# Redesigning a Strand-Pairing Minibinder Against a TonB Family Protein

The target was a TonB family protein from Kordiimonadales, possibly a single domain of it. Proteins of this family typically carry energy from the inner membrane to transporters in the outer membrane of bacteria.

Target sequence: MSFFKVSGLKHLSALAVAGVLAATTVGVPGAMADVGAWRKAMVKHIIDKHIYPRSAIQQEVEGTAKVRLTIDRAGTIVTYEIVEPTGQAILDETIPQMLDRMNPVPPPPDDVPDSNLTFVLPLSWRLQ

The binder was a 63-residue minibinder.

Starting binder sequence: MKRLVIKYASLEFENEEIKTYQLSIVIYDDDDGKELRRETLEAFEGTEEEFEKEVEEFLKEFQ

Here is the predicted structure of the unmutated complex.
């Protein structure tokens, strides 16, 4: 009972036809999945290196900062700028330490354009 | 006494409405400074408004 082989032939034929008609470059989800997977790896990497100092927790200090990063294709942070500090010294002092801990970041795939190797990283410290 | 610490990070590219967010929560014993539990939620892709709603729904479990 080997109708699976026949089903495989039907499947193969359908893929070939769909690929040709769809201008296959548009239908290549791998490029989007590669960028999407990289973005998820990036935020996971960053949050794993995030520091909420105990003194800030005890003093109930919260804030949000934005840091502009520029990375190279190896994922090395080549420069950064704190474009919006939290305004709380306890939190703002951790930012260079966190950036050092996260360097290098996951390397971007080739389909991330050079213009996206500079981006803004918002970081948040909240208490409930 | 327990305290909920919320940390998040995102990536913002110019002129993109859809962003990728990562949320981590830590439940902290405020009396002795001990971390009791840590959870990092799956990465979320969406608008900032959608992310804030997701965080709000998640935090209802801690009210």
């Amino acid at each position: 009972m080997s109708f699976f082989k026949v089903s495989g032939l039907k499947h193969l034929s359908a893929l070939a036809v769909a690929g040709v008609l769809a201008a296959t470059t548009v239908g290549v989800p791998g490029a989007m999945a590669d960028v999407g997977a990289w973005r998820k790896a990036m935020v996971k990497h960053i949050i794993d290196k995030h520091i909420y100092p105990r003194s800030a927790i005890q003093q109930e200090v919260e804030g949000t900062a934005k840091v502009r990063l520029t990375i190279d294709r190896a994922g090395t942070i080549v420069t950064y700028e704190i474009v919006e500090p939290t305004g709380q010294a306890i939190l703002d002092e951790t930012i260079p330490q966190m950036l050092d801990r996260m360097n290098p970041v996951p390397p971007p795939p080739d389909d991330v354009p050079d213009s996206n190797l500079t981006f803004v990283l918002p970081l948040s410290w909240r208490l409930q | 006494m327990k305290r909920l610490v919320i940390k998040y990070a995102s990536l913002e590219f110019e002129n993109e409405e859809i962003k990728t967010y990562q949320l981590s929560i830590v439940i902290y014993d405020d009396d002795d400074g001990k971390e009791l539990r840590r959870e990092t939620l799956e990465a979320f892709e969406g608008t900032e408004e959608e992310f804030e709603k997701e965080v709000e729904e998640f935090l209802k479990e801690f009210q």

The site combined an edge strand of the target, running from about Phe119 to Leu127, with a neighboring helix that presented Arg39, Lys40, Val43, Ile46 and Ile47. The binder's first strand lay antiparallel to the target's strand, and backbone hydrogen bonds joined the two. Its second strand reached over the target's helix. Every structure and every outcome described here was calculated from modelled interfaces; none was measured at the bench.

Each variant was compared with the template, meaning the best design up to that point.

## 1. Ala9Val

Provided Ala9Val was present, the binder's hold on the target was predicted to tighten, and the edit entered the template. Position 9 sat in the binder's first strand, where alanine had touched only the target's Ile46. Valine met Val43, Ile46, Ile47 and Leu123 of the target. A larger nonpolar side chain probably suited this greasy pocket better, although the modelled pose also shifted, which blurs the comparison.

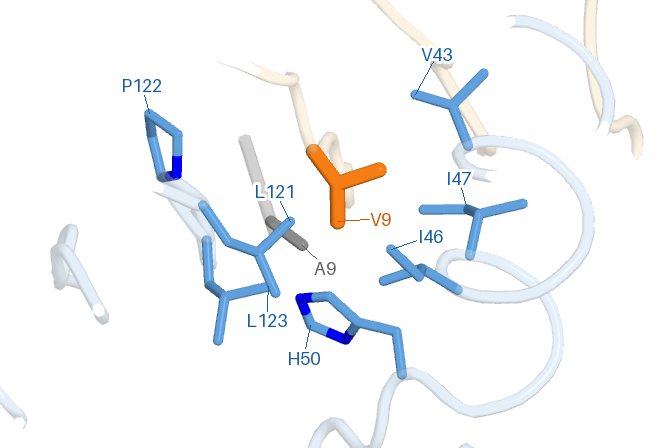
Ala9Val beside the target's Val43, Ile46, Ile47 and Leu123, with the old side chain in gray, the new one in orange and target residues in blue. The close-ups each come from a single predicted structure, whose polar contacts are dashed; only those that persist from model to model count as bonds in the text.

## 2. Glu42Asn

Glu42Asn was flagged as probably indistinguishable from the template, which therefore stayed unchanged. Position 42 lay in a binder loop, and neither glutamate nor asparagine kept a lasting contact with the target. Elsewhere, the binder's Arg3 lost its packing against the target's Leu127. Exchanging a charged side chain for a neutral one probably mattered little where nothing on the target was within steady reach.

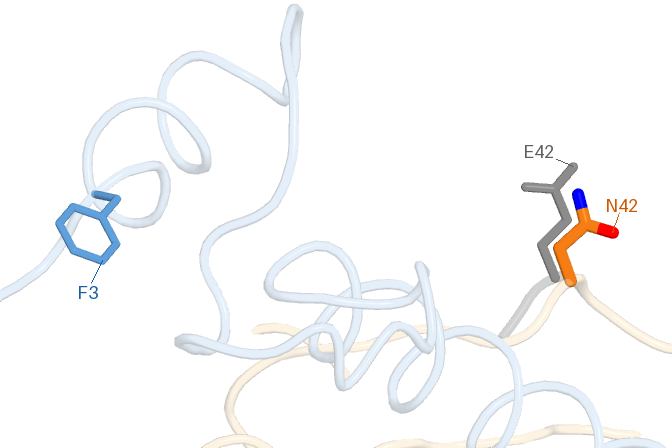
Glu42Asn in the binder's loop, with the target's Phe3 drawn.

## 3. Leu41His

When Leu41His was introduced into the template, predicted binding to the target held steady, and the edit was not kept. This neighboring loop position also lacked a steady target contact, with leucine or with histidine. The model did show a new salt bridge between the binder's Glu12 and the target's Lys66, but it brought no predicted gain, and the contacts do not say why.

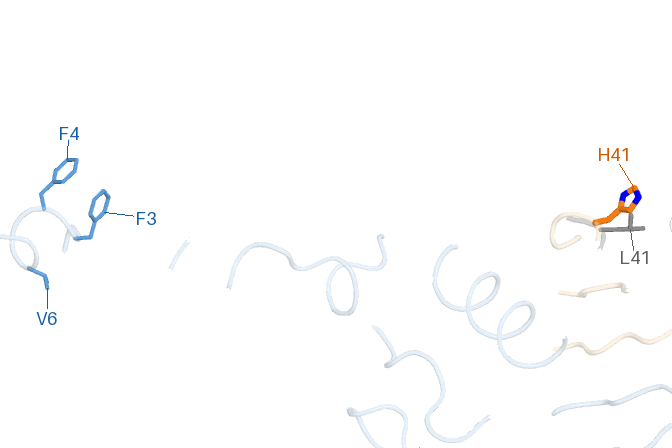
Leu41His in the binder's loop, with the target's Phe3, Phe4 and Val6 drawn.

## 4. Ser10Ala

Once the Ser10Ala variant was considered, binding to the target was expected to increase relative to the template, so alanine was carried forward. Position 10, in the first strand, held a backbone hydrogen bond with the target's Pro122 before and after the edit. Alanine also packed against that proline, a plausible benefit of replacing a polar side chain with a small nonpolar one. The pose shifted again, however, and the binder's Arg3 lost contact with the target's Leu127.

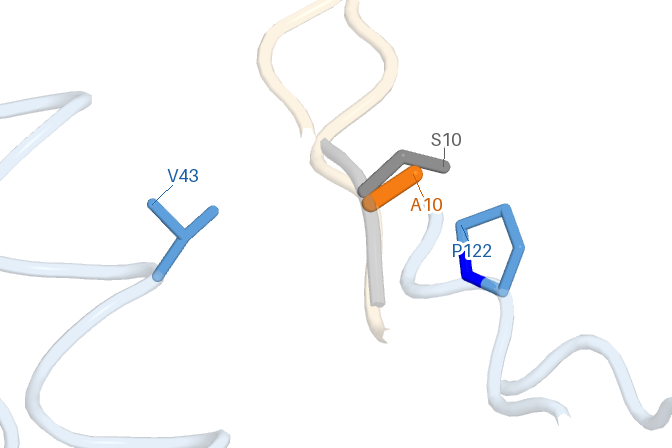
Ser10Ala beside the target's Val43 and Pro122.

## 5. Ala10Ile

In silico, Ala10Ile was predicted to lower affinity for the target, and alanine remained in the template. Isoleucine kept both the backbone hydrogen bond and the packing with the target's Pro122. Nearby, the binder's Tyr8 gained a hydrogen bond to the target's Ser124, while Val9 gained Leu121 but lost Val43. The extra bulk may have disturbed Val9's fit against the helix, though the contacts give no firm explanation.

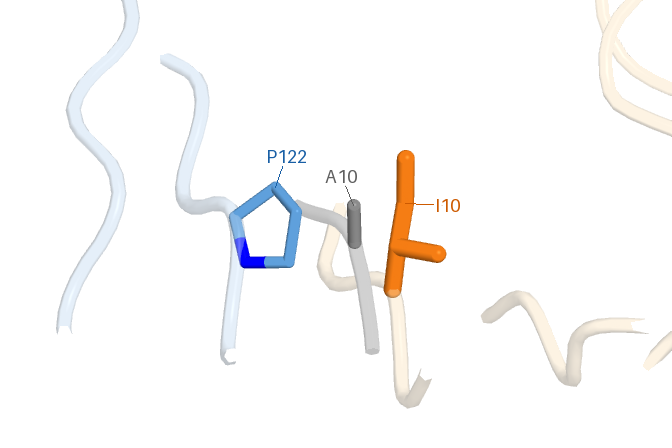
Ala10Ile beside the target's Pro122.

## 6. Glu16Val

Provided Glu16Val was present, the binder's grip was predicted to hold at the template's level, and the edit was set aside. Glutamate 16, in a binder loop, had formed a salt bridge with the target's Arg39; valine had no steady contact. In the variant, the binder's Thr20 made a hydrogen bond to Arg39 and its Glu45 a salt bridge. These polar partners probably made up for the lost charge.

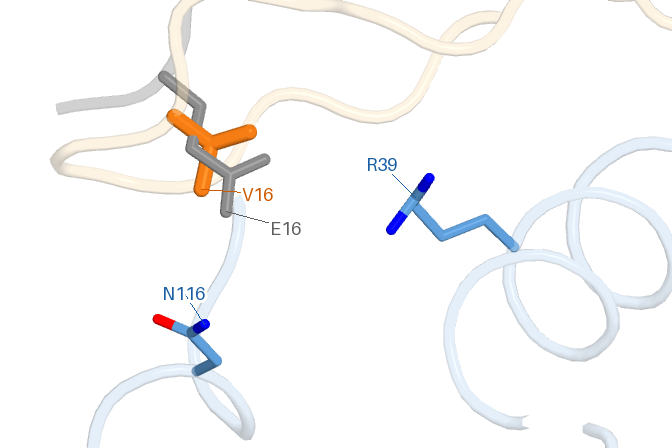
Glu16Val near the target's Arg39 and Asn116.

## 7. Ile6Glu

Ile6Glu was flagged as probably indistinguishable from the template, and isoleucine stayed. Position 6, in the first strand, kept its backbone hydrogen bond with the target's Arg126. Glutamate added a salt bridge with Arg126 and a hydrogen bond to Gln128, a sensible match of opposite charges. The binder's Glu52 also formed a salt bridge with Arg126, and its Leu59 packed against Gln128. Why so many added contacts earned no predicted gain is not evident from the model.

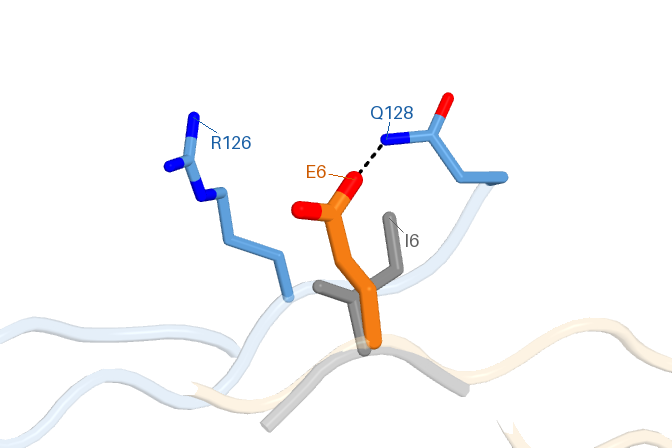
Ile6Glu beside the target's Arg126 and Gln128, with the old binder laid onto the new pose.

## 8. Tyr8Gln

When Tyr8Gln was introduced into the template, predicted binding to the target improved, and glutamine was adopted. Position 8 sat in the first strand, paired through its backbone with the target's Ser124. That pairing and the packing on Ser124 survived, and glutamine added a hydrogen bond to the target's Arg126. The gain may reflect this polar contact or simply the removal of a bulky aromatic ring; this variant alone could not separate them.

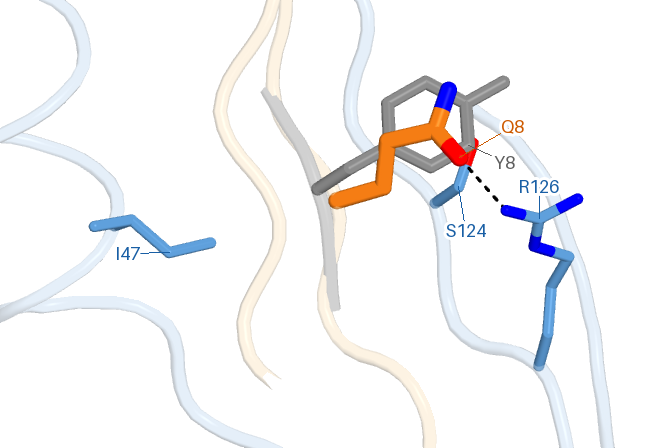
Tyr8Gln beside the target's Ile47, Ser124 and Arg126, with the old binder laid onto the new pose.

## 9. Gln8Gly

Once the Gln8Gly variant was considered, binding to the target was expected to stay level with the template, which kept glutamine. Glycine has no side chain to offer, so the hydrogen bond to the target's Arg126 and the packing on Ser124 disappeared, while the backbone pairing with Ser124 remained. The binder's Val9 gained Leu121 and its Tyr28 lost Ile57. The side-chain bond to Arg126 therefore seemed dispensable, which suggests that losing tyrosine's bulk mattered more in the previous variant.

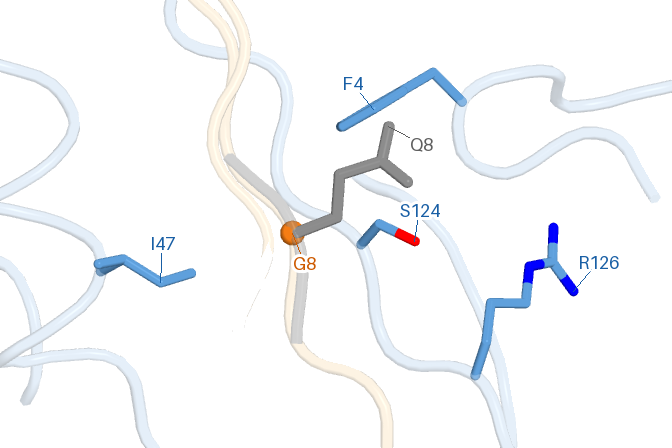
Gln8Gly beside the target's Ser124 and Arg126, with Phe4 and Ile47 also drawn.

## 10. Gln22Thr

In silico, Gln22Thr was predicted to raise affinity for the target, and threonine joined the template. Position 22, in the binder's second strand, faced the target's helix. Glutamine had packed against Val43, Lys44 and Ile47; threonine kept the two nonpolar residues and let go of the lysine. A shorter, less polar side chain probably suited Val43 and Ile47 better.

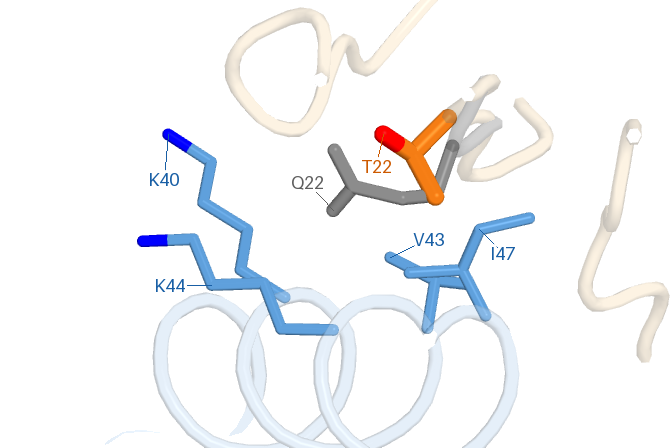
Gln22Thr over the target's Lys40, Val43, Lys44 and Ile47.

## 11. Ala43Pro

Provided Ala43Pro was present, the binder's hold was predicted to stay as it was, and alanine was retained. This loop residue had touched only the target's Lys40. Proline reached Val43 and Lys44 as well, yet the wider contact brought no predicted benefit. Two of its three neighbors were charged lysines, which a nonpolar ring may have little to offer.

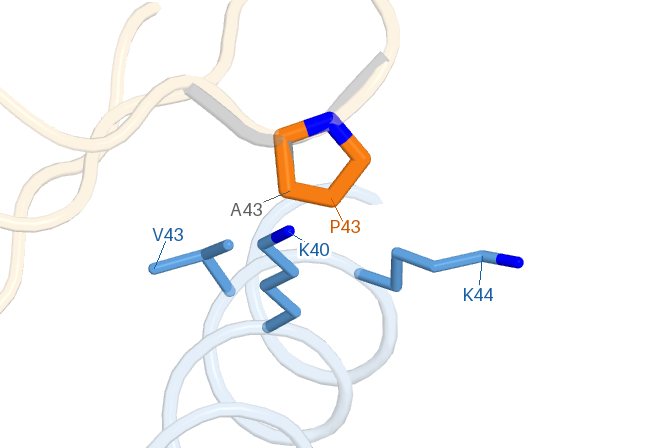
Ala43Pro near the target's Lys40, Val43 and Lys44.

## 12. Lys7Leu

Lys7Leu was flagged as probably far looser than the template, and lysine was kept. In the first strand, the side chain of Lys7 had made a hydrogen bond to the backbone of the target's His50 and packed against that residue. With leucine, the model no longer settled on a reliable arrangement, so new contacts could not be read. Leucine's side chain cannot form hydrogen bonds, and losing that anchor probably contributed.

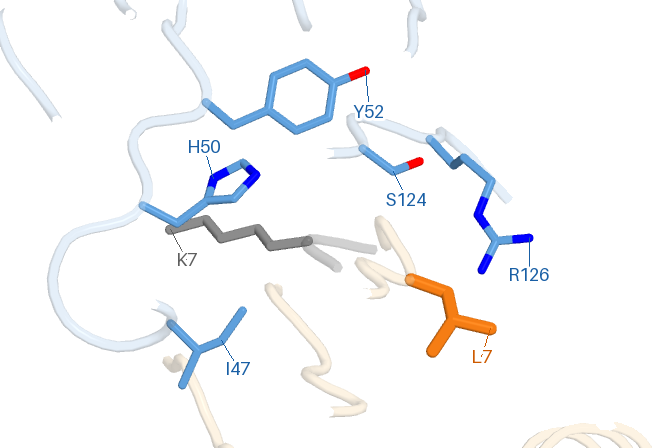
Lys7Leu near the target's His50 and Tyr52, with Ile47, Ser124 and Arg126 also drawn and the variant laid onto the earlier pose.

## 13. Ser24Thr

When Ser24Thr was introduced into the template, predicted binding to the target held steady, and serine stayed. Both side chains packed against the target's Ile47 from the binder's second strand. The backbone of the binder's Asp31 lost a hydrogen bond to the target's Arg54, with no visible penalty. The two residues are both small and carry a hydroxyl, so a similar result was unsurprising.

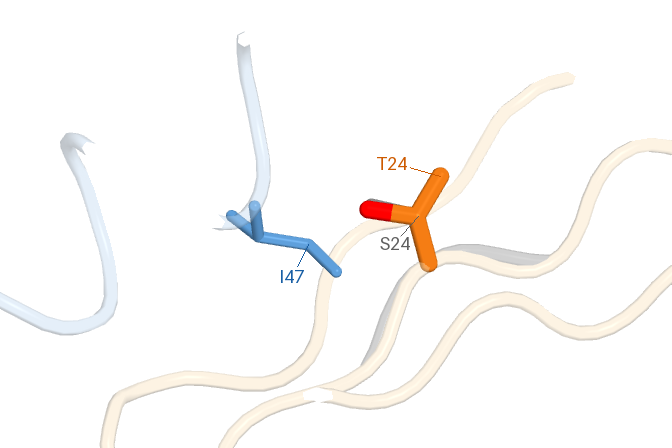
Ser24Thr beside the target's Ile47.

## 14. Phe13Gln

Once the Phe13Gln variant was considered, binding to the target was expected to decrease relative to the template, and phenylalanine was retained. Phe13, in the loop after the first strand, had packed against the target's Trp38, Arg39, Asn116 and Phe119. Glutamine replaced all of that with one hydrogen bond to the backbone of Asn116, and the binder's Glu45 also lost Lys40. A polar side chain was probably a poor substitute for an aromatic ring beside Trp38 and Phe119.

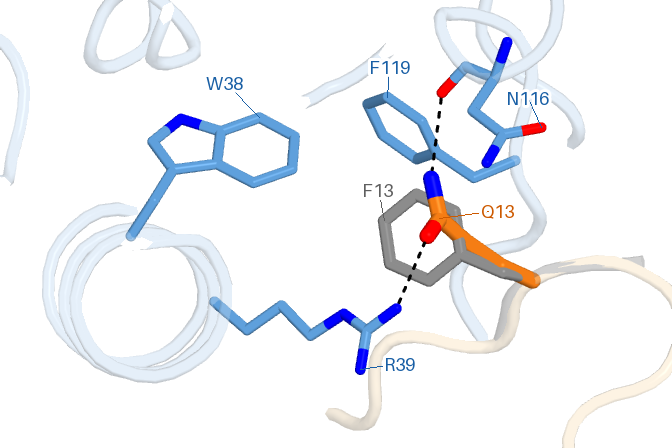
Phe13Gln among the target's Trp38, Arg39, Asn116 and Phe119.

## 15. Asp30Trp

In silico, Asp30Trp was predicted to lower affinity for the target sharply, and aspartate stayed. In its loop, Asp30 had made only marginal contact with the target's Arg54. Tryptophan packed on Gln58 instead, and the binder's Ile6 gained Gln128. Asp31's backbone hydrogen bond to Arg54 was lost, but Ser24Thr had lost it without cost, so that alone is an unlikely cause. Swapping a small negative residue near an arginine for a large neutral one may have been the greater problem.

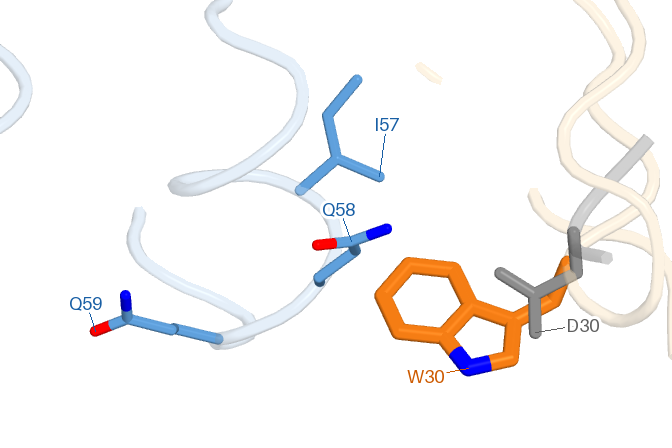
Asp30Trp near the target's Ile57, Gln58 and Gln59.

## 16. Ile6Tyr

Provided Ile6Tyr was present, the binder's hold on the target was predicted to remain level with the template, and isoleucine was kept. Tyrosine preserved the backbone pairing with the target's Arg126, extended its packing to Leu127 and Gln128, and added a hydrogen bond to Gln128. As with glutamate here, the extra contacts brought no predicted gain, perhaps because the shared backbone pairing did most of the work.

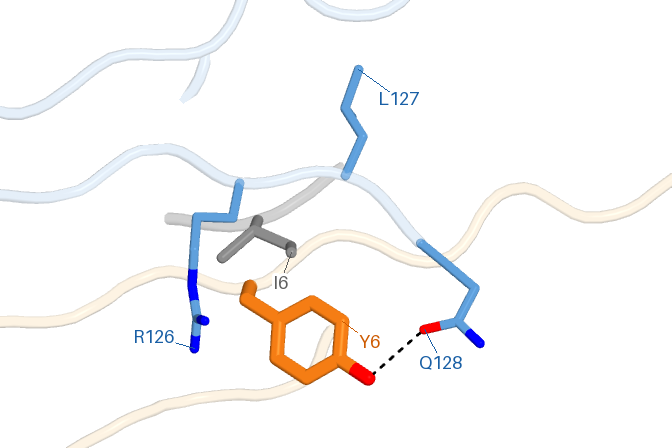
Ile6Tyr beside the target's Arg126, Leu127 and Gln128.

## The final design

The best design overall combined Ala9Val, Ser10Ala, Tyr8Gln and Gln22Thr, and was predicted to bind far better than the start.

Final binder sequence: MKRLVIKQVALEFENEEIKTYTLSIVIYDDDDGKELRRETLEAFEGTEEEFEKEVEEFLKEFQ

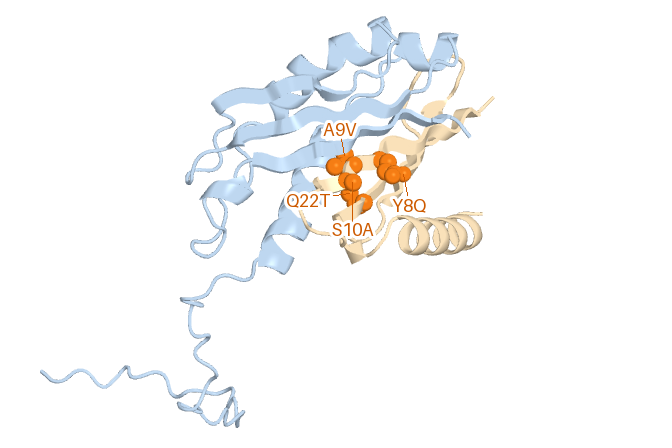
The whole final complex, with the target in pale blue, the binder in pale orange and the side chains that differ from the start as orange spheres.

## What this target wants from a binder

The predictions favored a first strand that paired, backbone to backbone, with the target's edge strand. Within it, position 9 called for a nonpolar side chain larger than alanine to fill the space among Val43, Ile46, Ile47 and Leu123. Position 10 favored small, nonpolar alanine against Pro122 over both serine and isoleucine, although pose shifts at positions 9 and 10 leave some doubt about the causes. Position 8 did better without tyrosine, and glutamine and glycine served about equally.

Lysine at position 7, bonded to the backbone of His50, appeared essential, at least when compared with leucine. Phenylalanine at position 13 supplied an aromatic surface for Trp38 and Phe119 that glutamine could not replace. On the second strand, threonine at position 22 suited Val43 and Ile47 better than glutamine did.

Positions 6, 16, 24, 41, 42 and 43 tolerated the edits tried, so they offered freedom rather than clear gains. The predictions advised against removing Lys7 or Phe13, adding bulk at position 10, or placing tryptophan at position 30. They also cautioned against counting contacts as a guide: several variants gained them without any predicted improvement.